A nanobody against an archaeal eL19 protein

The target is a large ribosomal subunit protein eL19 domain-containing protein from an unclassified member of Candidatus Micrarchaeota. The binding site lies on two helices and the tail at its C-terminal end. All structures and binding effects described here come from computation, and none has been measured.

Target sequence: MTVQTIKRLAAKVLKCGENRVRIVDLAKARDSLTTDDVRGLIKEGAIQLKPSVGQSRAKARFKAERRNAGRRRGEGSRKGTYYAKHTLKQRWMKKARSQRGLLHQLKPRLVEGAYAKLYKMVKGNNFKAKRQLVLYVEENKLLK

Starting nanobody: EVQLVESGGGLVQAGGSLRLSCVASGIISSLEFMAWYRQPPGNERDWVATISEGRKRYADSVKGRFTVSRDNAKNTLYLQMNSLEPEDTATYYCWDILNLIWGQGTLVTVSS

The predicted pose of the binder on its target:
Amino acid sequence: MTVQTIKRLAAKVLKCGENRVRIVDLAKARDSLTTDDVRGLIKEGAIQLKPSVGQSRAKARFKAERRNAGRRRGEGSRKGTYYAKHTLKQRWMKKARSQRGLLHQLKPRLVEGAYAKLYKMVKGNNFKAKRQLVLYVEENKLLK
Amino acid sequence: EVQLVESGGGLVQAGGSLRLSCVASGIISSLEFMAWYRQPPGNERDWVATISEGRKRYADSVKGRFTVSRDNAKNTLYLQMNSLEPEDTATYYCWDILNLIWGQGTLVTVSS
């Protein structure tokens, strides 16, 4: 009945860790009562085995029991499922630094109060890139 | 390295016209977000005009008399200045807003 129970049963059937179980159709999976129900859901694709971190997507589908932590470099293998939290933080920091640098250089040319407003907007991740920051400045007539 | 070079300044009588050019050199300049500023003698730099993605804005003091334009094929920003007044006397600078690059300026003197 619970998602946790469904994942535990599917992990047993697939002979993998619970963290490798993906529930594609949660509503259908929640109606499962037995291990046989879970096997049926795996067969029809409502429950899937996630690909190994170090394997291609095709390999993951081909080899349900495959484990390749040894081919991937240790931590990178596990965290390379996606975006180690560190990688996302690095992207955010680089983006924020770039925009703050531009904003700092614009400051002498900004109307009263604009710097503080833009600084908060950069901190709030309101701009995809420096270009959008400059476009906002121009559209709102913030240059003096 | 990207550089901006202004030209076209000079001495002109009141009521006259001048066209300033700002040529961008270097691989990276796009001219997408460009501005003209001017610095009257003894004063700070003042905003004159901006072109951003083809949209143009002008300071109230020059609206209707000045026109900013861009020729991407020549990598050149222009400022057409008509009906010049002595108050337009200044050193005119172009500014690449996104890349934070200023030109060295071209002097415009409007005599009575």

Both chains are numbered sequentially, without an antibody numbering scheme. One target helix presents Leu102, Gln105, Leu106 and Arg109. The other runs from basic Lys130 and Arg131 through nonpolar Val134 and Leu135 to acidic Glu138 and Glu139, and the tail follows from Lys141 to Lys144. The binder meets this surface with framework residues and three loops: CDR1 (including positions 30 to 33), CDR2 (50 to 57) and CDR3 (95 to 100). Each round mutates the baseline, the best design so far. Mutated residues are always the binder's, and the residues they contact are the target's.

Round 1 changes Phe33 to Ile, Thr50 to Leu, Arg57 to Ser and Leu100 to Gly. Phe33 lies against Arg131, Val134 and Leu135, Thr50 against Glu138, and Leu100 against Leu102 and Gln105. Arg57 touches Lys141 and holds Glu138 by a salt bridge and a hydrogen bond to its backbone. The predicted verdict is greatly reduced binding. No reliable pose emerges, though lost polar partners for Glu138 may contribute.

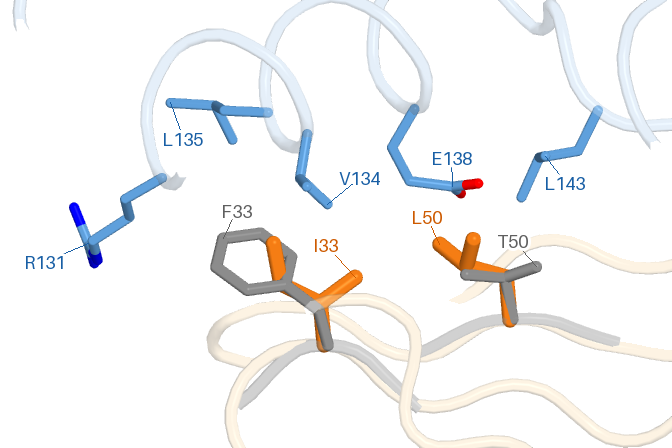
Phe33 to Ile and Thr50 to Leu on the baseline pose near target Val134, Leu135 and Glu138, with old side chains gray, new ones orange and target residues blue. Here and below, any dashes link polar atoms that lie close in one sampled model; some don't hold up in repeat predictions, and the text doesn't count them.

Round 2 changes Phe33 to Met, Glu53 to Gln, Arg57 to Ile and Leu98 to Phe. Beside the contacts of Phe33 and Arg57, this involves the Glu53 salt bridge to Arg131 and the packing of Leu98 on Lys130. The complex is expected to form far less readily. Its geometry is uncertain, but neither Gln nor Ile can form a salt bridge.

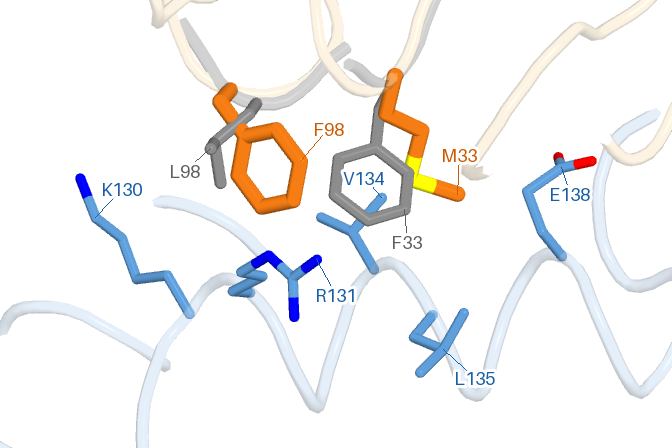
Leu98 to Phe and Phe33 to Met on the baseline pose near target Lys130, Arg131 and Val134.

Round 3 changes Thr50 to Pro, Ser52 to His, Arg57 to Tyr and Leu98 to Phe. The first three residues all touch Glu138, while Leu98 touches Lys130. The computed call is a large loss. The binder cannot be placed with confidence, perhaps because proline and two rings disturb the fit around Glu138.

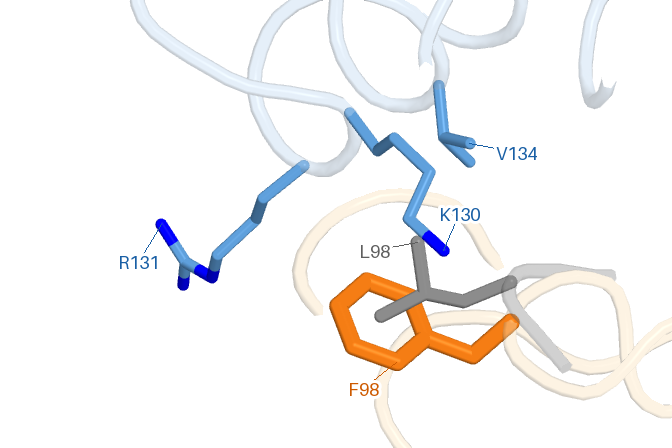
Leu98 to Phe on the baseline pose near target Lys130, Arg131 and Val134.

Round 4 changes Phe33 to Ile and Gly54 to Arg. Phe33 covers Arg131, Val134 and Leu135, whereas Gly54 has no lasting contact. Predicted association improves, and this variant becomes the baseline. Ile33 keeps the two nonpolar partners, while Arg54 lies on Leu135 and forms a salt bridge with Glu139. Thr50 gains a hydrogen bond to Glu138, and Trp95 and Ile97 reach Leu143. The added charge pair plausibly helps, but the two mutations share the credit.

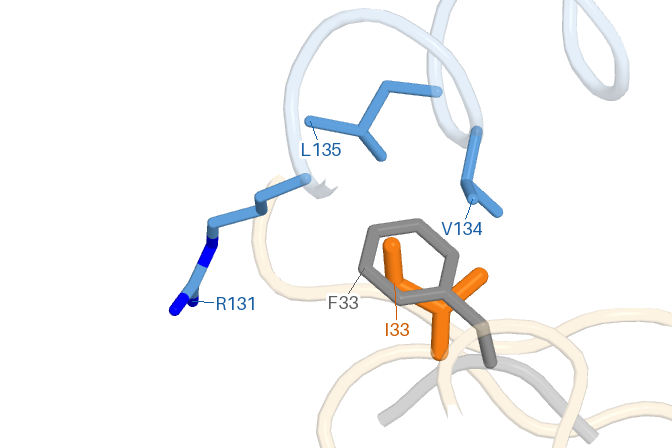
Phe33 to Ile beside target Arg131, Val134 and Leu135.

Round 5 changes Leu98 to Phe and Leu100 to Tyr. Leu98 rests on Lys130, and Leu100 now on Leu102, Gln105 and Leu106. The modelled interaction is much weaker than the baseline's. Both rings keep those partners, Phe98 adds Arg131, and Tyr100 hydrogen-bonds to the Gln105 backbone. In CDR2, however, Arg54 leaves Leu135 and Arg57 loses its bond to the Glu138 backbone, so bulk in one loop may unsettle another.

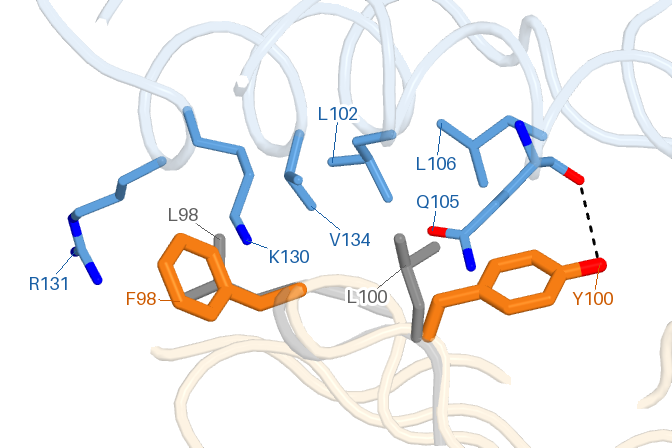
Leu100 to Tyr and Leu98 to Phe near target Gln105 and Lys130, with the baseline binder laid onto the new pose.

Round 6 changes Glu53 to Lys and Arg57 to Glu, reversing the charges that pair with Arg131 and Glu138. Predicted binding trails the baseline badly. Lys53 finds no steady partner, and Glu57 sits near the like charge of Glu138. Trading two attractions for a repulsion is the likely cost.

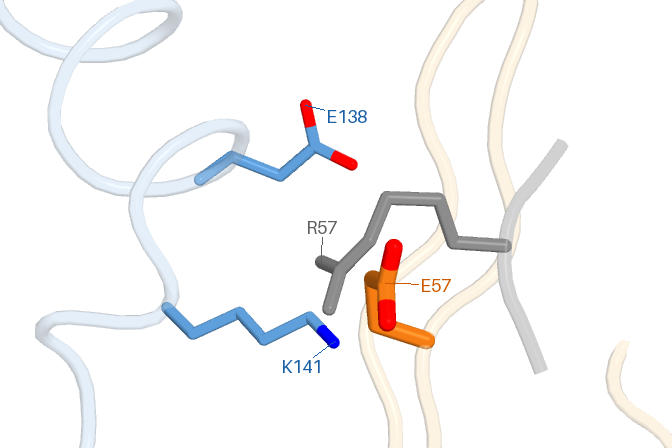
Arg57 to Glu beside target Glu138 and Lys141.

Round 7 changes Arg55 to Ser and Leu98 to Ile. Arg55 forms a salt bridge with Glu139, and Leu98 touches Lys130. The computed verdict is sharply reduced binding. Ser55 makes no lasting contact, and Ile98 trades Lys130 for Arg131 and Val134. Either the lost charge pair or the altered packing could be responsible.

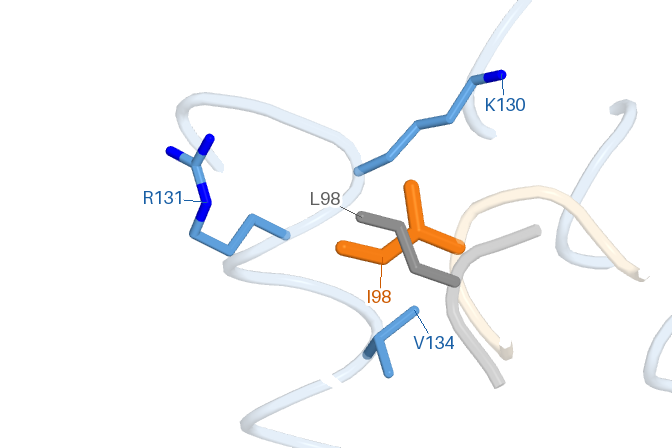
Leu98 to Ile beside target Lys130, Arg131 and Val134.

Round 8 changes Trp95 to Met and Leu100 to His. Trp95 spans Leu106, Arg109 and Leu143, next to Leu100 on the first helix. The complex is predicted to form much less readily, and no dependable pose results. Methionine probably cannot replace the broad indole face, and histidine brings polarity to a leucine patch.

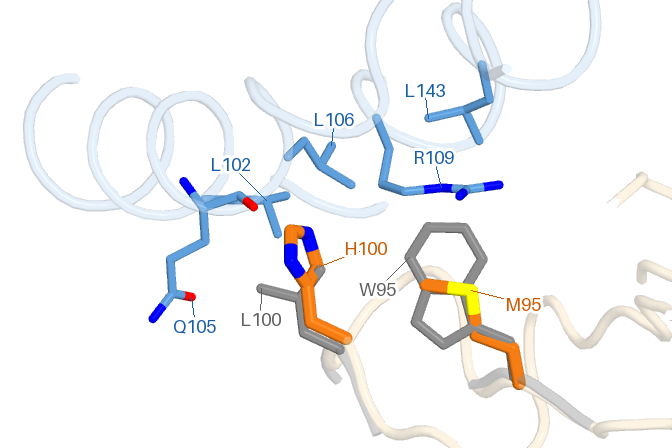
Leu100 to His and Trp95 to Met on the baseline pose near target Leu102, Leu106 and Arg109.

Round 9 changes Ile33 to Trp, Glu53 to Lys, Ile97 to Val and Leu100 to Tyr. Ile33 covers Val134 and Leu135, Glu53 pairs with Arg131, Ile97 touches Val134 and Leu143, and Leu100 meets the first helix. The modelled call is a heavy loss. With no trustworthy pose, crowding and charge reversal are only possible causes.

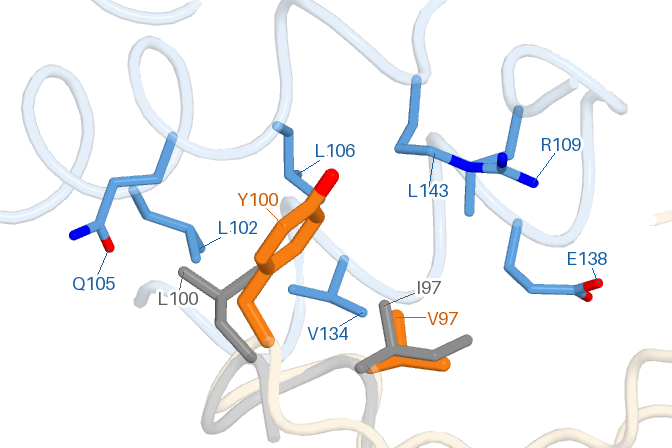
Leu100 to Tyr and Ile97 to Val on the baseline pose near target Gln105, Val134 and Leu143.

Round 10 changes Ile33 to Glu, Thr50 to Arg, Glu53 to Asp and Leu98 to Asp. The old residues meet Val134 and Leu135, Glu138, Arg131 and Lys130, respectively. Computed association deteriorates severely, leaving the binder's position unresolved. A carboxylate against Val134 and Leu135 would shed water without gaining a partner, which may be part of the reason.

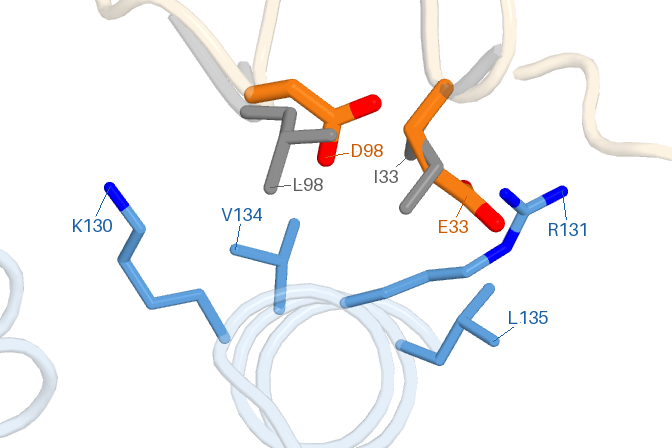
Leu98 to Asp and Ile33 to Glu on the baseline pose near target Lys130, Val134 and Leu135.

Round 11 changes Glu32 to Asp, Ile33 to Phe, Glu53 to Leu and Arg54 to Tyr. Both glutamates pair with Arg131, Ile33 covers Val134 and Leu135, and Arg54 meets Leu135 and Glu139. The predicted interaction is far weaker. Asp32 keeps its salt bridge and Phe33 regains Arg131, but the pose shifts. Tyr54 lies against Lys28, Asp31 and Leu135, while Leu53 only grazes the target. Two vanished salt bridges probably outweigh the new packing.

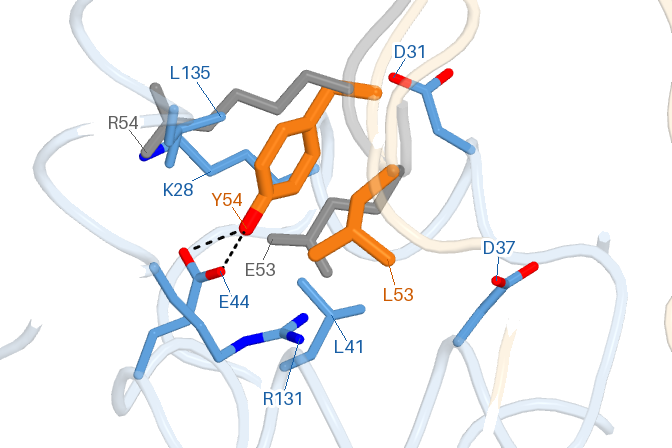
Arg54 to Tyr and Glu53 to Leu near target Lys28, Asp31, Arg131 and Leu135, with the baseline binder laid onto the new pose.

Round 12 changes Ile33 to Tyr, Glu53 to Ile, Arg54 to Tyr and Arg55 to His. Ile33 sits on the nonpolar pair, Glu53 bridges to Arg131, and both arginines bridge to Glu139. Expected binding falls far behind the baseline. No credible pose is found, plausibly because CDR2 gives up three charged partners at once.

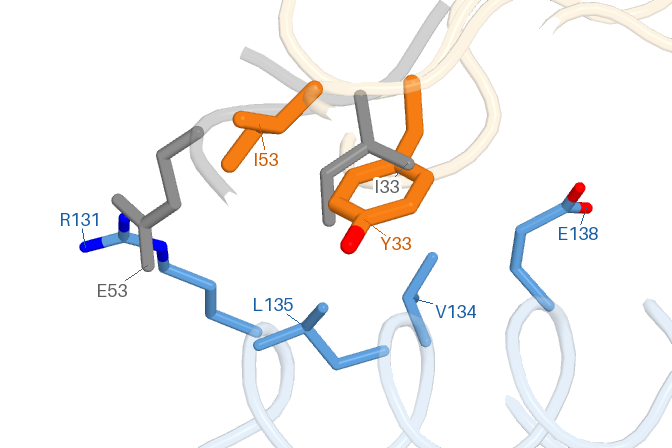
Ile33 to Tyr and Glu53 to Ile beside target Arg131, Val134 and Leu135.

Round 13 changes Glu53 to Leu and Ile97 to Glu. Glu53 pairs with Arg131, and Ile97 lies on Val134 and Leu143. The predicted verdict is much reduced binding, without a well-defined pose. Net charge is unchanged, but an acid moves from a basic partner to nonpolar surroundings, which likely suits neither spot.

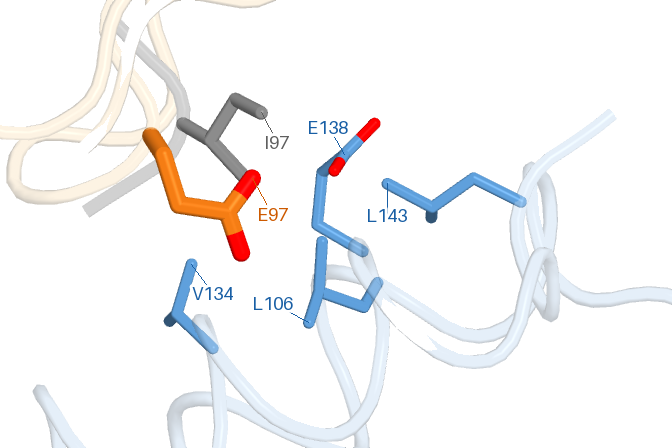
Ile97 to Glu on the baseline pose near target Val134, Glu138 and Leu143.

Round 14 changes Glu32 to Asp and Leu100 to Val. Glu32 pairs with Arg131, and Leu100 touches Leu102, Gln105 and Leu106. The complex is predicted to form more readily, making this the new baseline. Asp32 keeps the salt bridge and also packs against Arg131, while Val100 touches only Gln105. Framework residues Tyr37 and Arg45 engage Arg109. Shorter side chains may let the binder seat better, though neither is tested alone.

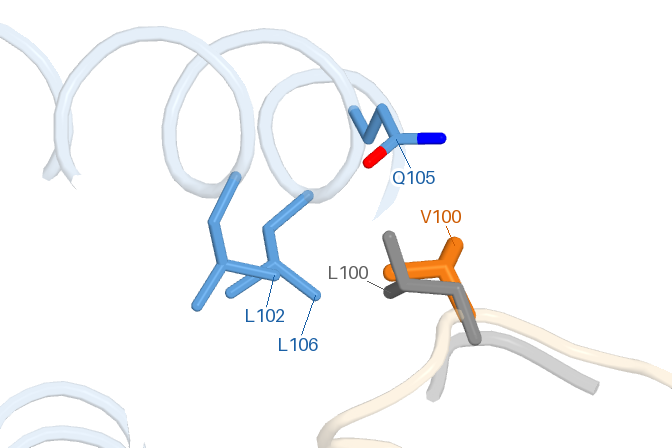
Leu100 to Val beside target Leu102, Gln105 and Leu106.

Round 15 changes Ser30 to Asn and Ile97 to Met. Ser30 has no steady contact, and Ile97 touches Val134 and Leu143. The computed call is a loss, though a milder one than the earlier losses. Asn30 stays free, while Met97 keeps Val134 but exchanges Leu143 for Glu138. A compact, branched side chain may fit here better than a long, flexible one.

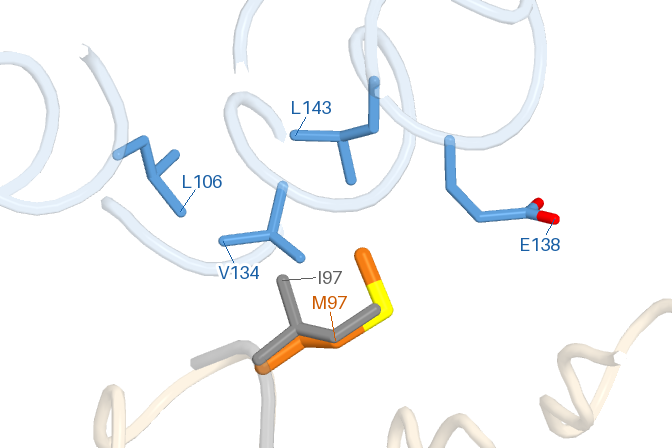
Ile97 to Met beside target Val134, Glu138 and Leu143.

Round 16 changes Arg54 to Lys and Leu98 to Tyr. Arg54 bridges to Glu139, and Leu98 rests on Lys130. Modelled association deteriorates greatly. Lys54 holds no steady contact despite its charge. Tyr98 adds Arg131, but Asp32 stops packing there and Arg57 loses its bond to the Glu138 backbone. As in round 5, a ring at 98 may be disturbing other loops.

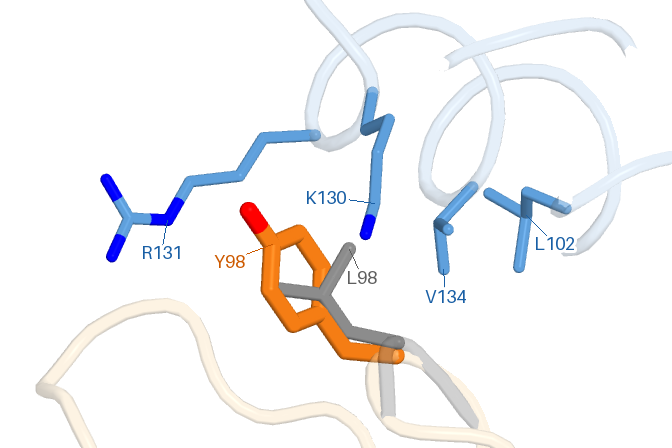
Leu98 to Tyr beside target Lys130, Arg131 and Val134.

Round 17 changes Ser30 to Asn, Glu53 to Asp, Arg57 to Asn and Asn99 to Lys. Ser30 and Asn99 lack steady contacts, Glu53 pairs with Arg131, and Arg57 grips Glu138 near the like charge of Lys141. The predicted interaction is stronger, and the mutations are kept. Asn30 and Lys99 remain free, and Asp53 retains the salt bridge. Asn57 keeps the backbone hydrogen bond to Glu138 and packs on Lys141, perhaps helped by being neutral. Ser52 gains a hydrogen bond to Glu138 and Trp47 meets Leu143 and Lys144, although Arg54 releases Glu139. No single mutation can be credited.

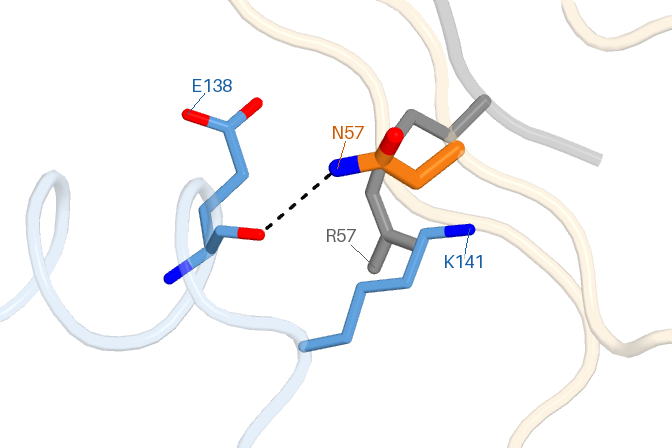
Arg57 to Asn beside target Glu138 and Lys141.

The round 17 design, which carries forward the mutations of rounds 4 and 14, is the best overall. Its modelled interface is confident, and it is predicted to bind far better than the starting nanobody.

Final nanobody: EVQLVESGGGLVQAGGSLRLSCVASGIISNLDIMAWYRQPPGNERDWVATISDRRKNYADSVKGRFTVSRDNAKNTLYLQMNSLEPEDTATYYCWDILKVIWGQGTLVTVSS

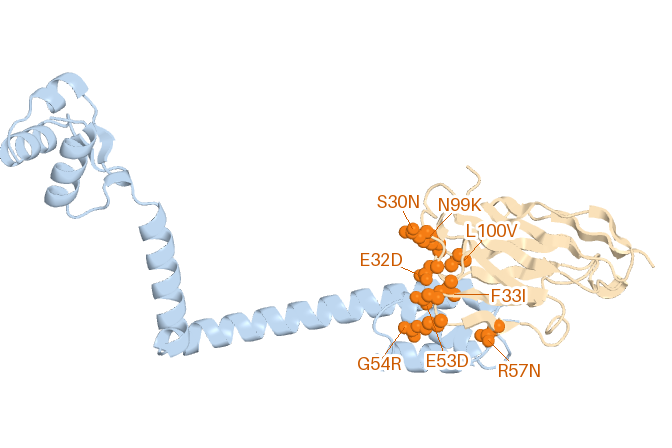
The final complex, with the target pale blue, the binder pale orange and side chains that differ from the start as orange spheres.

The predictions favor a binder that follows the target's sequence of basic, nonpolar and acidic patches, with the caution that every mutation is tested alongside others. Target Arg131 is best met by acids at binder positions 32 and 53, here both aspartate. Val134 and Leu135 suit isoleucines at 33 and 97. The acidic end of that helix favors arginines at 54 and 55, with small polar residues at 50 and 52 and a hydrogen bond donor at 57 for the Glu138 backbone. Trp95 covers target Leu106 and Arg109, Leu98 lies on Lys130 and Arg131, and a small valine suffices at 100, while framework Tyr37 and Trp47 hold the tail. The predictions disfavor removing or reversing the charge at 53, placing acids against nonpolar residues, and putting rings at 98 or 100, even where those rings add contacts.